Designing a helical binder for an acidic patch on a DnaB-like domain

How does a small protein hold a surface crowded with carboxylates? Acidic groups are well hydrated, so covering them costs energy that salt bridges, hydrogen bonds and nonpolar packing must repay. Our target, a DNA helicase DnaB-like N-terminal domain-containing protein from Erwiniaceae, poses this problem.

Target sequence: MKKIIVPVSTDAMSRLDLERTIEGDLIEAILDSESFDEMCHRGIFERLNGALDINIDDYEDERITEAANLRVAREIISLEAEGLGEDNNIVQLLTMVDKAIEYDTGVFFFF

Starting binder: SVRRLRAEIAKLERFLARKYAKLARYERELAENGSERDAIRVRRVRRKIAEVETKLAEVQAELRRAQ

Predicted complex (target, then binder):
Amino acid sequence: MKKIIVPVSTDAMSRLDLERTIEGDLIEAILDSESFDEMCHRGIFERLNGALDINIDDYEDERITEAANLRVAREIISLEAEGLGEDNNIVQLLTMVDKAIEYDTGVFFFF
Amino acid sequence: SVRRLRAEIAKLERFLARKYAKLARYERELAENGSERDAIRVRRVRRKIAEVETKLAEVQAELRRAQ
């Protein structure tokens, strides 16, 4: 099961790192195989990886933290989201990045 | 198709090789430092390895049925 996760506070993020999260700590999006494959084919993860020097990939755990990195991610994702409907996973990812910026936390990829 | 299944097996084997290399490194760091974060990293990598091994076995079984 592939998940994208945003902790709602810095305390929630610390608990996520220690596998001690409590109810309400996390905003979660679950990706099925088809959705994951579609996102890969559009190249969104490849672009994020190049810009941030990270490795969002199948069977990898990765994160985007720090406000500057989140803003770079937001810029990349917002360009890819142009013209897509609100049900598209890339638009959902953009919303999650905005939440991470708001909470001063991060976006976590458990793939 | 047989070609698709063989390509997927090769991909999973590459992921698994990377995971075992990471596990060896994390186990060494756990032995050296003993921190809770080191222990969690080892557990996470072990869970991911089991996930990849399960998927690999499924695809290998599918390939056997297709041949």

Structures and binding outcomes here all come from computational prediction, and none is an experimental measurement.

The binder is a two-helix miniprotein of 67 residues. Its first helix faces the target's Asp57 to Glu60 loop, and its second runs from the target's Asp17 to Arg20 stretch toward Tyr59 and Asp61. Replacements are always in the binder, and each variant is compared with the incumbent, the best design so far.

What happens with p.Glu51Asp, in the second helix? The variant scores above the starting design and becomes the incumbent. Glutamate only grazes the target's Tyr59, whereas aspartate packs against it, so the shorter side chain probably fits better beside the ring.

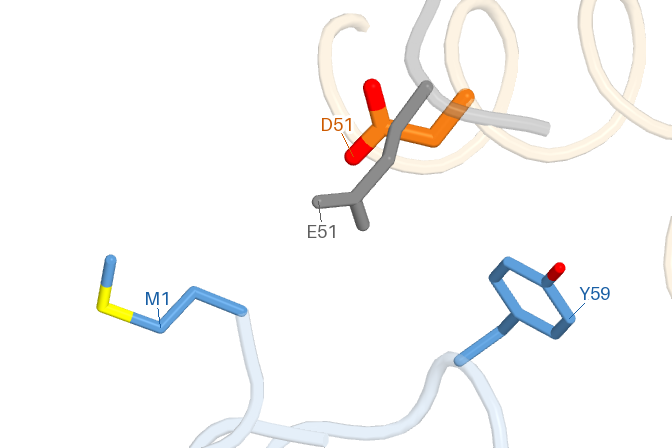
The p.Glu51Asp replacement near target Met1 and Tyr59, with the old side chain gray, the new one orange and target residues blue. Only one of the repeated predictions is pictured each time, with dashes for its possible hydrogen bonds; some don't hold up in repeat predictions, and the text doesn't count them.

How does p.Lys22Leu, in the first helix, fare? Predicted affinity is far lower. Lysine forms a salt bridge with the target's Glu60, while leucine finds no lasting partner. The binder's Arg18 and Lys19 also lose contacts with the loop, suggesting that this charge pair steadies its neighbours.

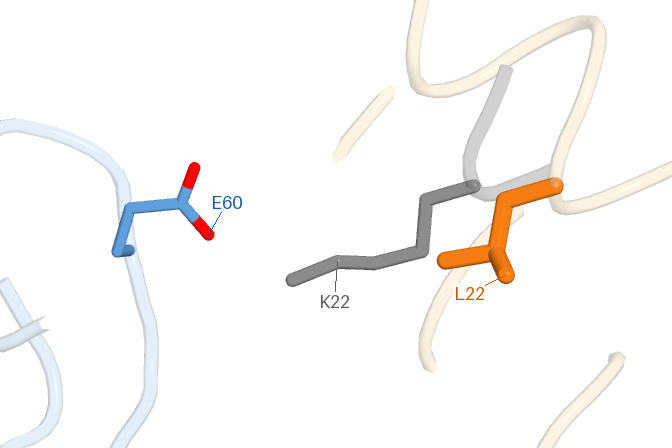
The p.Lys22Leu replacement with target Glu60.

What about p.Phe15Lys in the first helix with p.Ile40Arg in the second? The pair is predicted to bind worse. Both new side chains keep the old packing and add backbone hydrogen bonds, and Lys15 pairs with the target's Asp57 and Glu60. However, the binder's Leu12, Arg18 and Glu36 each lose a contact. The added charges may disturb the surrounding fit, though neither can be singled out.

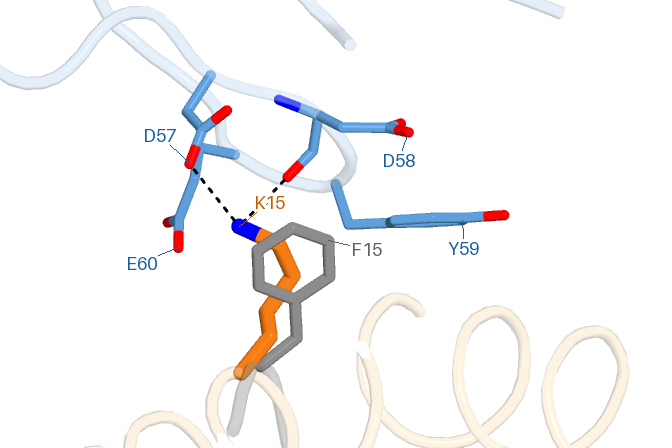
The p.Phe15Lys replacement with target Asp57, Asp58, Tyr59 and Glu60.

Where do p.Arg37Tyr and p.Arg43Val, both in the second helix, take us? The variant scores level with the incumbent, which stays. Tyr37 still packs against the target's Asp17, giving up that salt bridge but replacing a like-charge encounter with the target's Arg63 by a hydrogen bond. These effects may cancel. Val43 loses only a marginal contact with the target's Glu19.

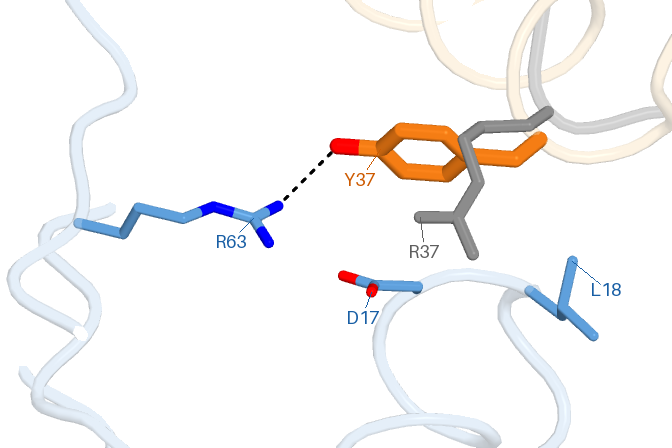
The p.Arg37Tyr replacement with target Asp17, Leu18 and Arg63.

What does p.Lys19Arg do in the first helix? Predicted affinity is essentially unchanged, and the replacement is not kept. Arginine preserves the salt bridge to the target's Glu60 but loses lysine's packing and backbone hydrogen bond with Tyr59, which therefore seem dispensable.

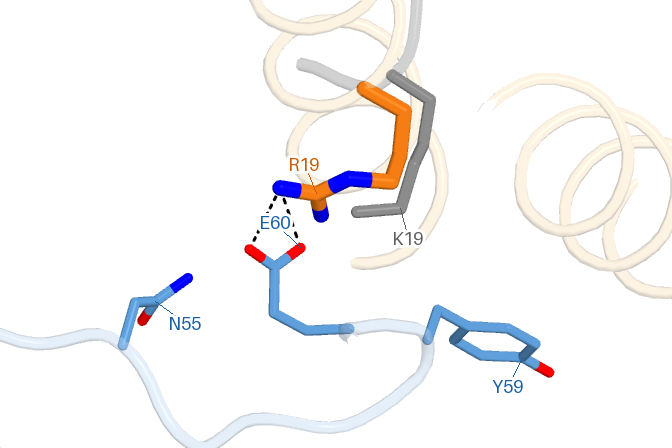
The p.Lys19Arg replacement with target Asn55, Tyr59 and Glu60.

And p.Glu36Gln, in the second helix? There is neither a predicted gain nor a loss, so glutamate stays. Glutamine still lies against the target's Leu18 and hydrogen-bonds to Arg20 where glutamate forms a salt bridge. The charge itself appears optional.

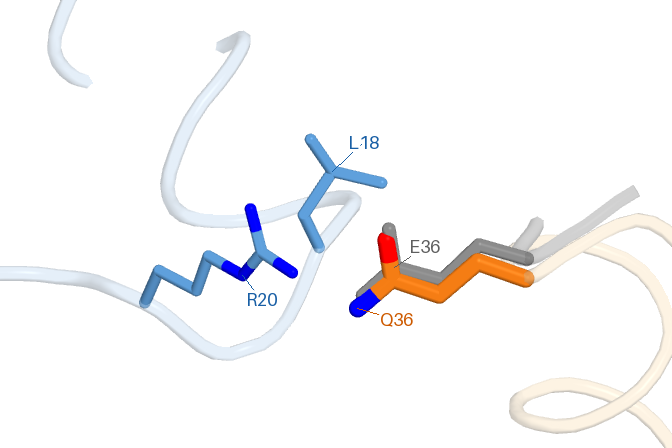
The p.Glu36Gln replacement with target Leu18 and Arg20.

What follows from p.Leu12Val in the first helix together with p.Arg37Ala in the second? The modelled interface deteriorates sharply. Alanine gives up both packing and charge pairing with the target's Asp17. Valine still touches the target's Tyr59, but the binder's Lys19 and Asp51 no longer pack there. Either replacement, or both, could be responsible.

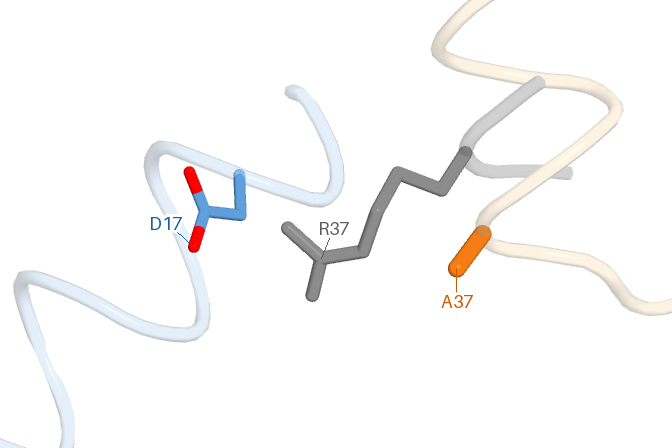
The p.Arg37Ala replacement with target Asp17.

Suppose we make p.Asp51Gly in the second helix? This variant scores below the incumbent. With no side chain, the position loses its packing against the target's Tyr59, and glycine may also loosen the helix. Of the residues tried here, aspartate seems to fit the ring best.

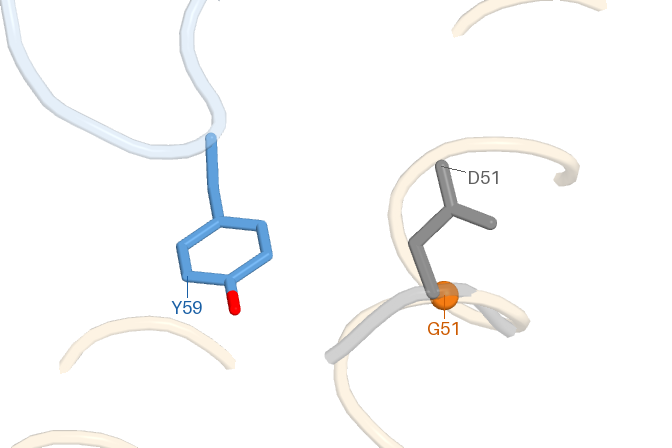
The p.Asp51Gly replacement with target Tyr59.

How does the second helix respond to p.Lys48Glu? The result is a large predicted loss. Lysine packs against the target's Tyr59, pairs with Asp61 and hydrogen-bonds to the backbone of Phe111. Glutamate does none of this and puts a negative charge beside Asp61, while the binder's Asp51 loses its packing too. Lys48 looks like an anchor.

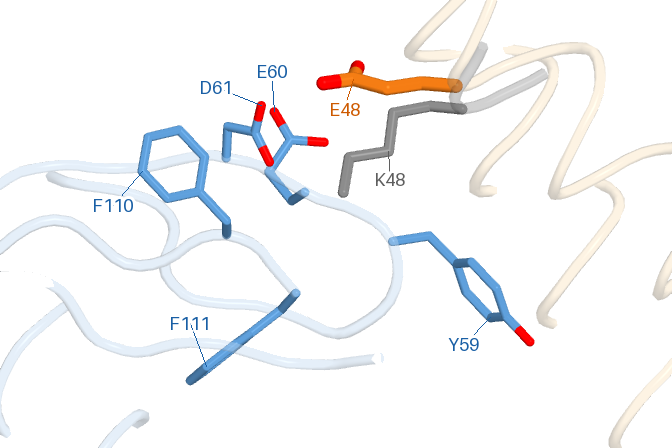
The p.Lys48Glu replacement with target Tyr59, Glu60, Asp61, Phe110 and Phe111.

What if p.Lys22Tyr in the first helix accompanies p.Glu36Asp in the second? Predicted affinity is lower. Tyrosine merely brushes the target's Glu60, forfeiting the salt bridge. Aspartate keeps its pairing with the target's Arg20 but no longer packs on Leu18. The result agrees with a need for lysine at 22, although both losses may contribute.

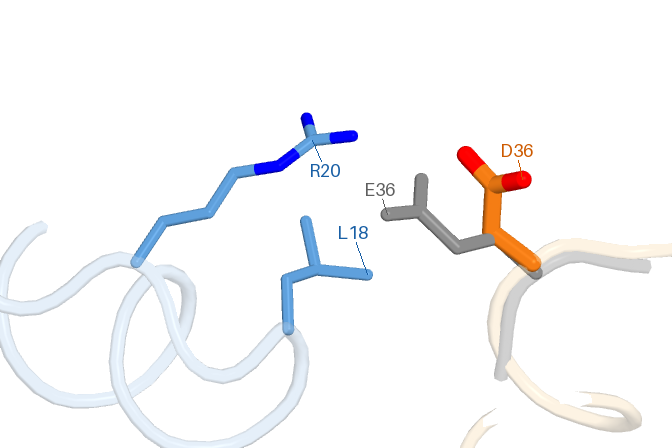
The p.Glu36Asp replacement with target Leu18 and Arg20.

What comes of p.Ile40Thr, in the second helix? It is predicted to bind about as well, and isoleucine stays. Threonine is smaller and more polar but also branches at the beta carbon, and it retains the packing against the target's Leu18 and Glu19.

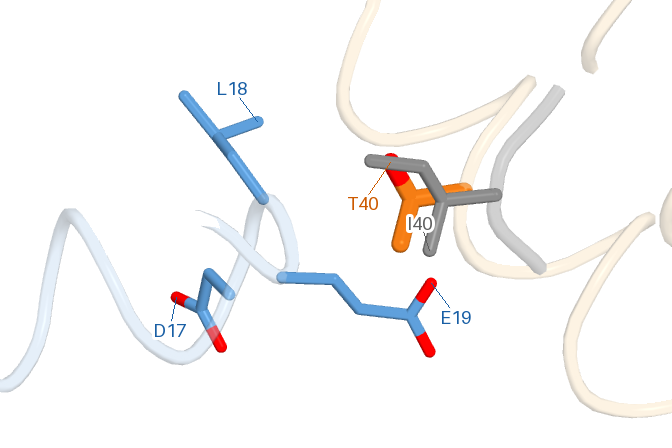
The p.Ile40Thr replacement with target Asp17, Leu18 and Glu19.

How about p.Leu12Ile, in the first helix? It scores far below the incumbent. Isoleucine still packs against the target's Tyr59, but other contacts rearrange: the binder's Phe15 shifts from target Asp58 to Glu60, and its Arg18 and Lys19 lose polar links to the loop. Beta branching may seat the helix differently, which would also fit the earlier variant containing valine.

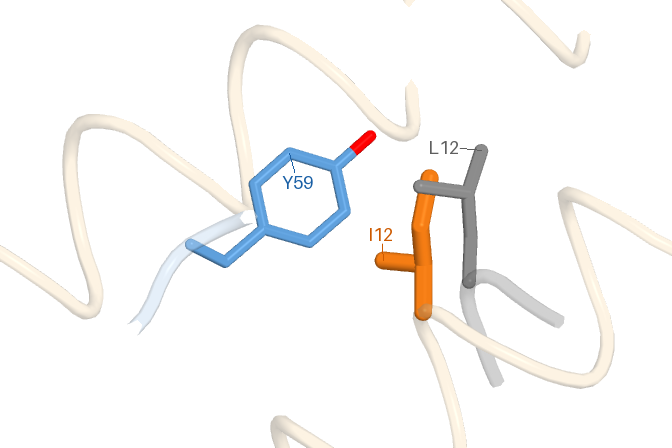
The p.Leu12Ile replacement with target Tyr59.

What is the effect of p.Arg47Glu, in the second helix? The modelled interface improves, giving a new incumbent. Arginine's salt bridge to the target's Glu19 disappears, and glutamate makes no stable contact. The binder's Arg44 now pairs with target Asp61, and its Phe15 reaches target Asp57. Those same shifts accompanied p.Lys19Arg without benefit, so the contacts do not fully explain this result.

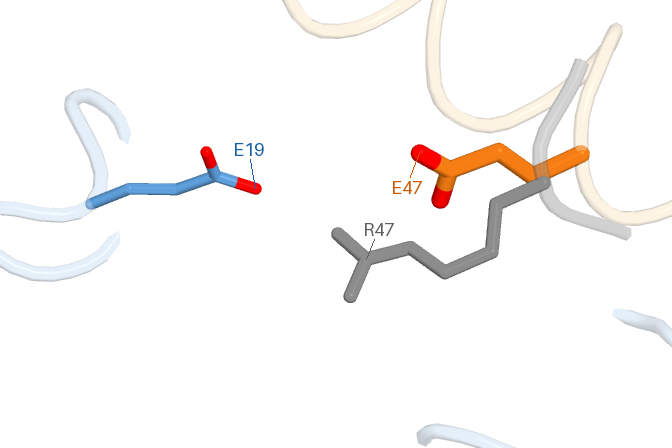
The p.Arg47Glu replacement with target Glu19.

Where does p.Phe15Asn, in the first helix, leave us? Predicted affinity holds steady, and phenylalanine is retained. Packing across the target's Asp57, Asp58 and Tyr59 gives way to a hydrogen bond with the Asp58 backbone, while the binder's Lys55 settles against Tyr59. The new contacts may offset the missing ring.

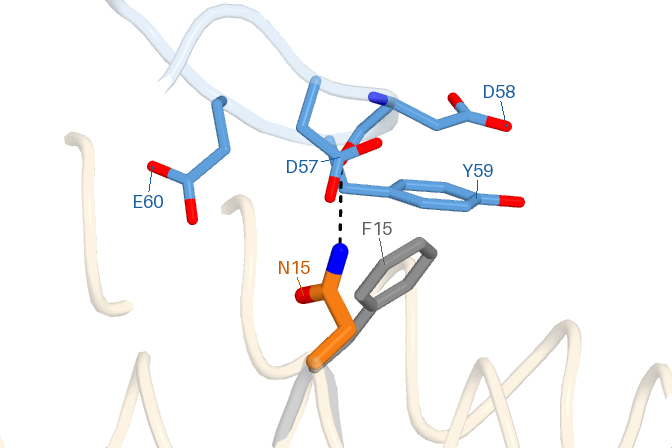
The p.Phe15Asn replacement with target Asp57, Asp58, Tyr59 and Glu60.

What do we get from p.Lys19Glu in the first helix with p.Val52Ile in the second? The pair brings a predicted gain and becomes the incumbent. The binder's new Glu19 loses lysine's contacts with the target's Tyr59 and Glu60, and sits near the latter's like charge. Yet the binder's Arg18 now pairs with and packs against Glu60, and hydrogen-bonds to the target's Asp58 backbone. Ile52 keeps the packing on Tyr59 with a larger side chain. Either change might account for the gain.

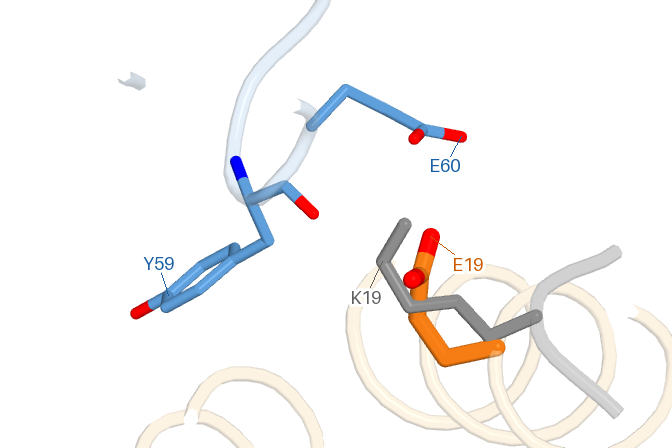
The p.Lys19Glu replacement with target Tyr59 and Glu60.

How does p.Ile40Leu, in the second helix, compare? It is predicted to bind worse. Leucine touches the same target residues, Leu18 and Glu19, so the contacts offer no explanation. Since threonine is tolerated, a beta-branched shape may matter more here than hydrophobicity.

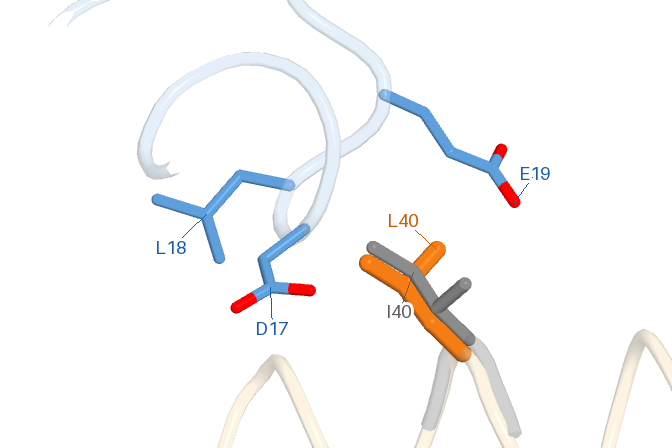
The p.Ile40Leu replacement with target Asp17, Leu18 and Glu19.

What happens with p.Arg18Glu, in the first helix? Predicted affinity is lower. Arginine bridges the target's Asp57 and Glu60 and hydrogen-bonds to the Asp58 backbone. Glutamate loses these links and faces Glu60 with a like charge, so this position probably needs a cation.

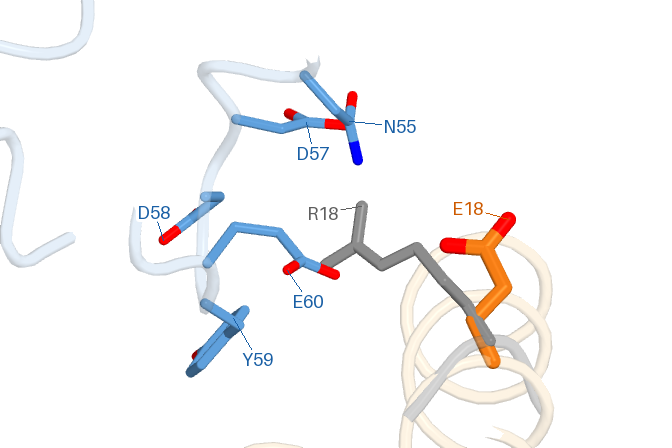
The p.Arg18Glu replacement with target Asn55, Asp57, Asp58, Tyr59 and Glu60.

The best design overall carries p.Glu51Asp, p.Arg47Glu, p.Lys19Glu and p.Val52Ile. It scores far above the start, with a confidently predicted interface.

Final binder: SVRRLRAEIAKLERFLAREYAKLARYERELAENGSERDAIRVRRVREKIADIETKLAEVQAELRRAQ

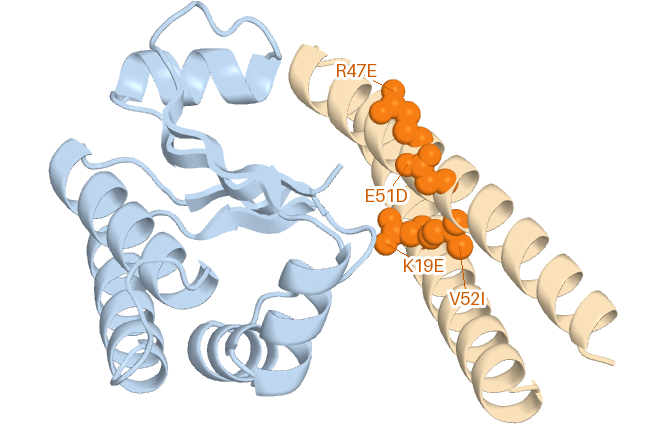
The final complex, with the target pale blue, the binder pale orange and side chains that differ from the start as orange spheres.

So what does this target want? The predictions favor precisely placed cations on the binder: Lys48 toward the target's Asp61 and Phe111 backbone, Lys22 toward Glu60, and Arg18 between Asp57 and Glu60. They also favor close packing around the target's Tyr59, using the binder's Leu12, Asp51 and Ile52, though the last is tested only alongside another replacement. Against the target's Leu18, they prefer isoleucine or threonine at binder position 40 and accept glutamate or glutamine at 36. Position 15 takes phenylalanine or asparagine.

The predictions argue against acids at binder positions 18 and 48, loss of the charge at 22, beta branching at 12, leucine at 40 and glycine at 51. Nor do they reward positive charge everywhere, since the best design has glutamate at both 19 and 47. On this acidic surface, where a charge sits appears to matter more than how much the binder carries.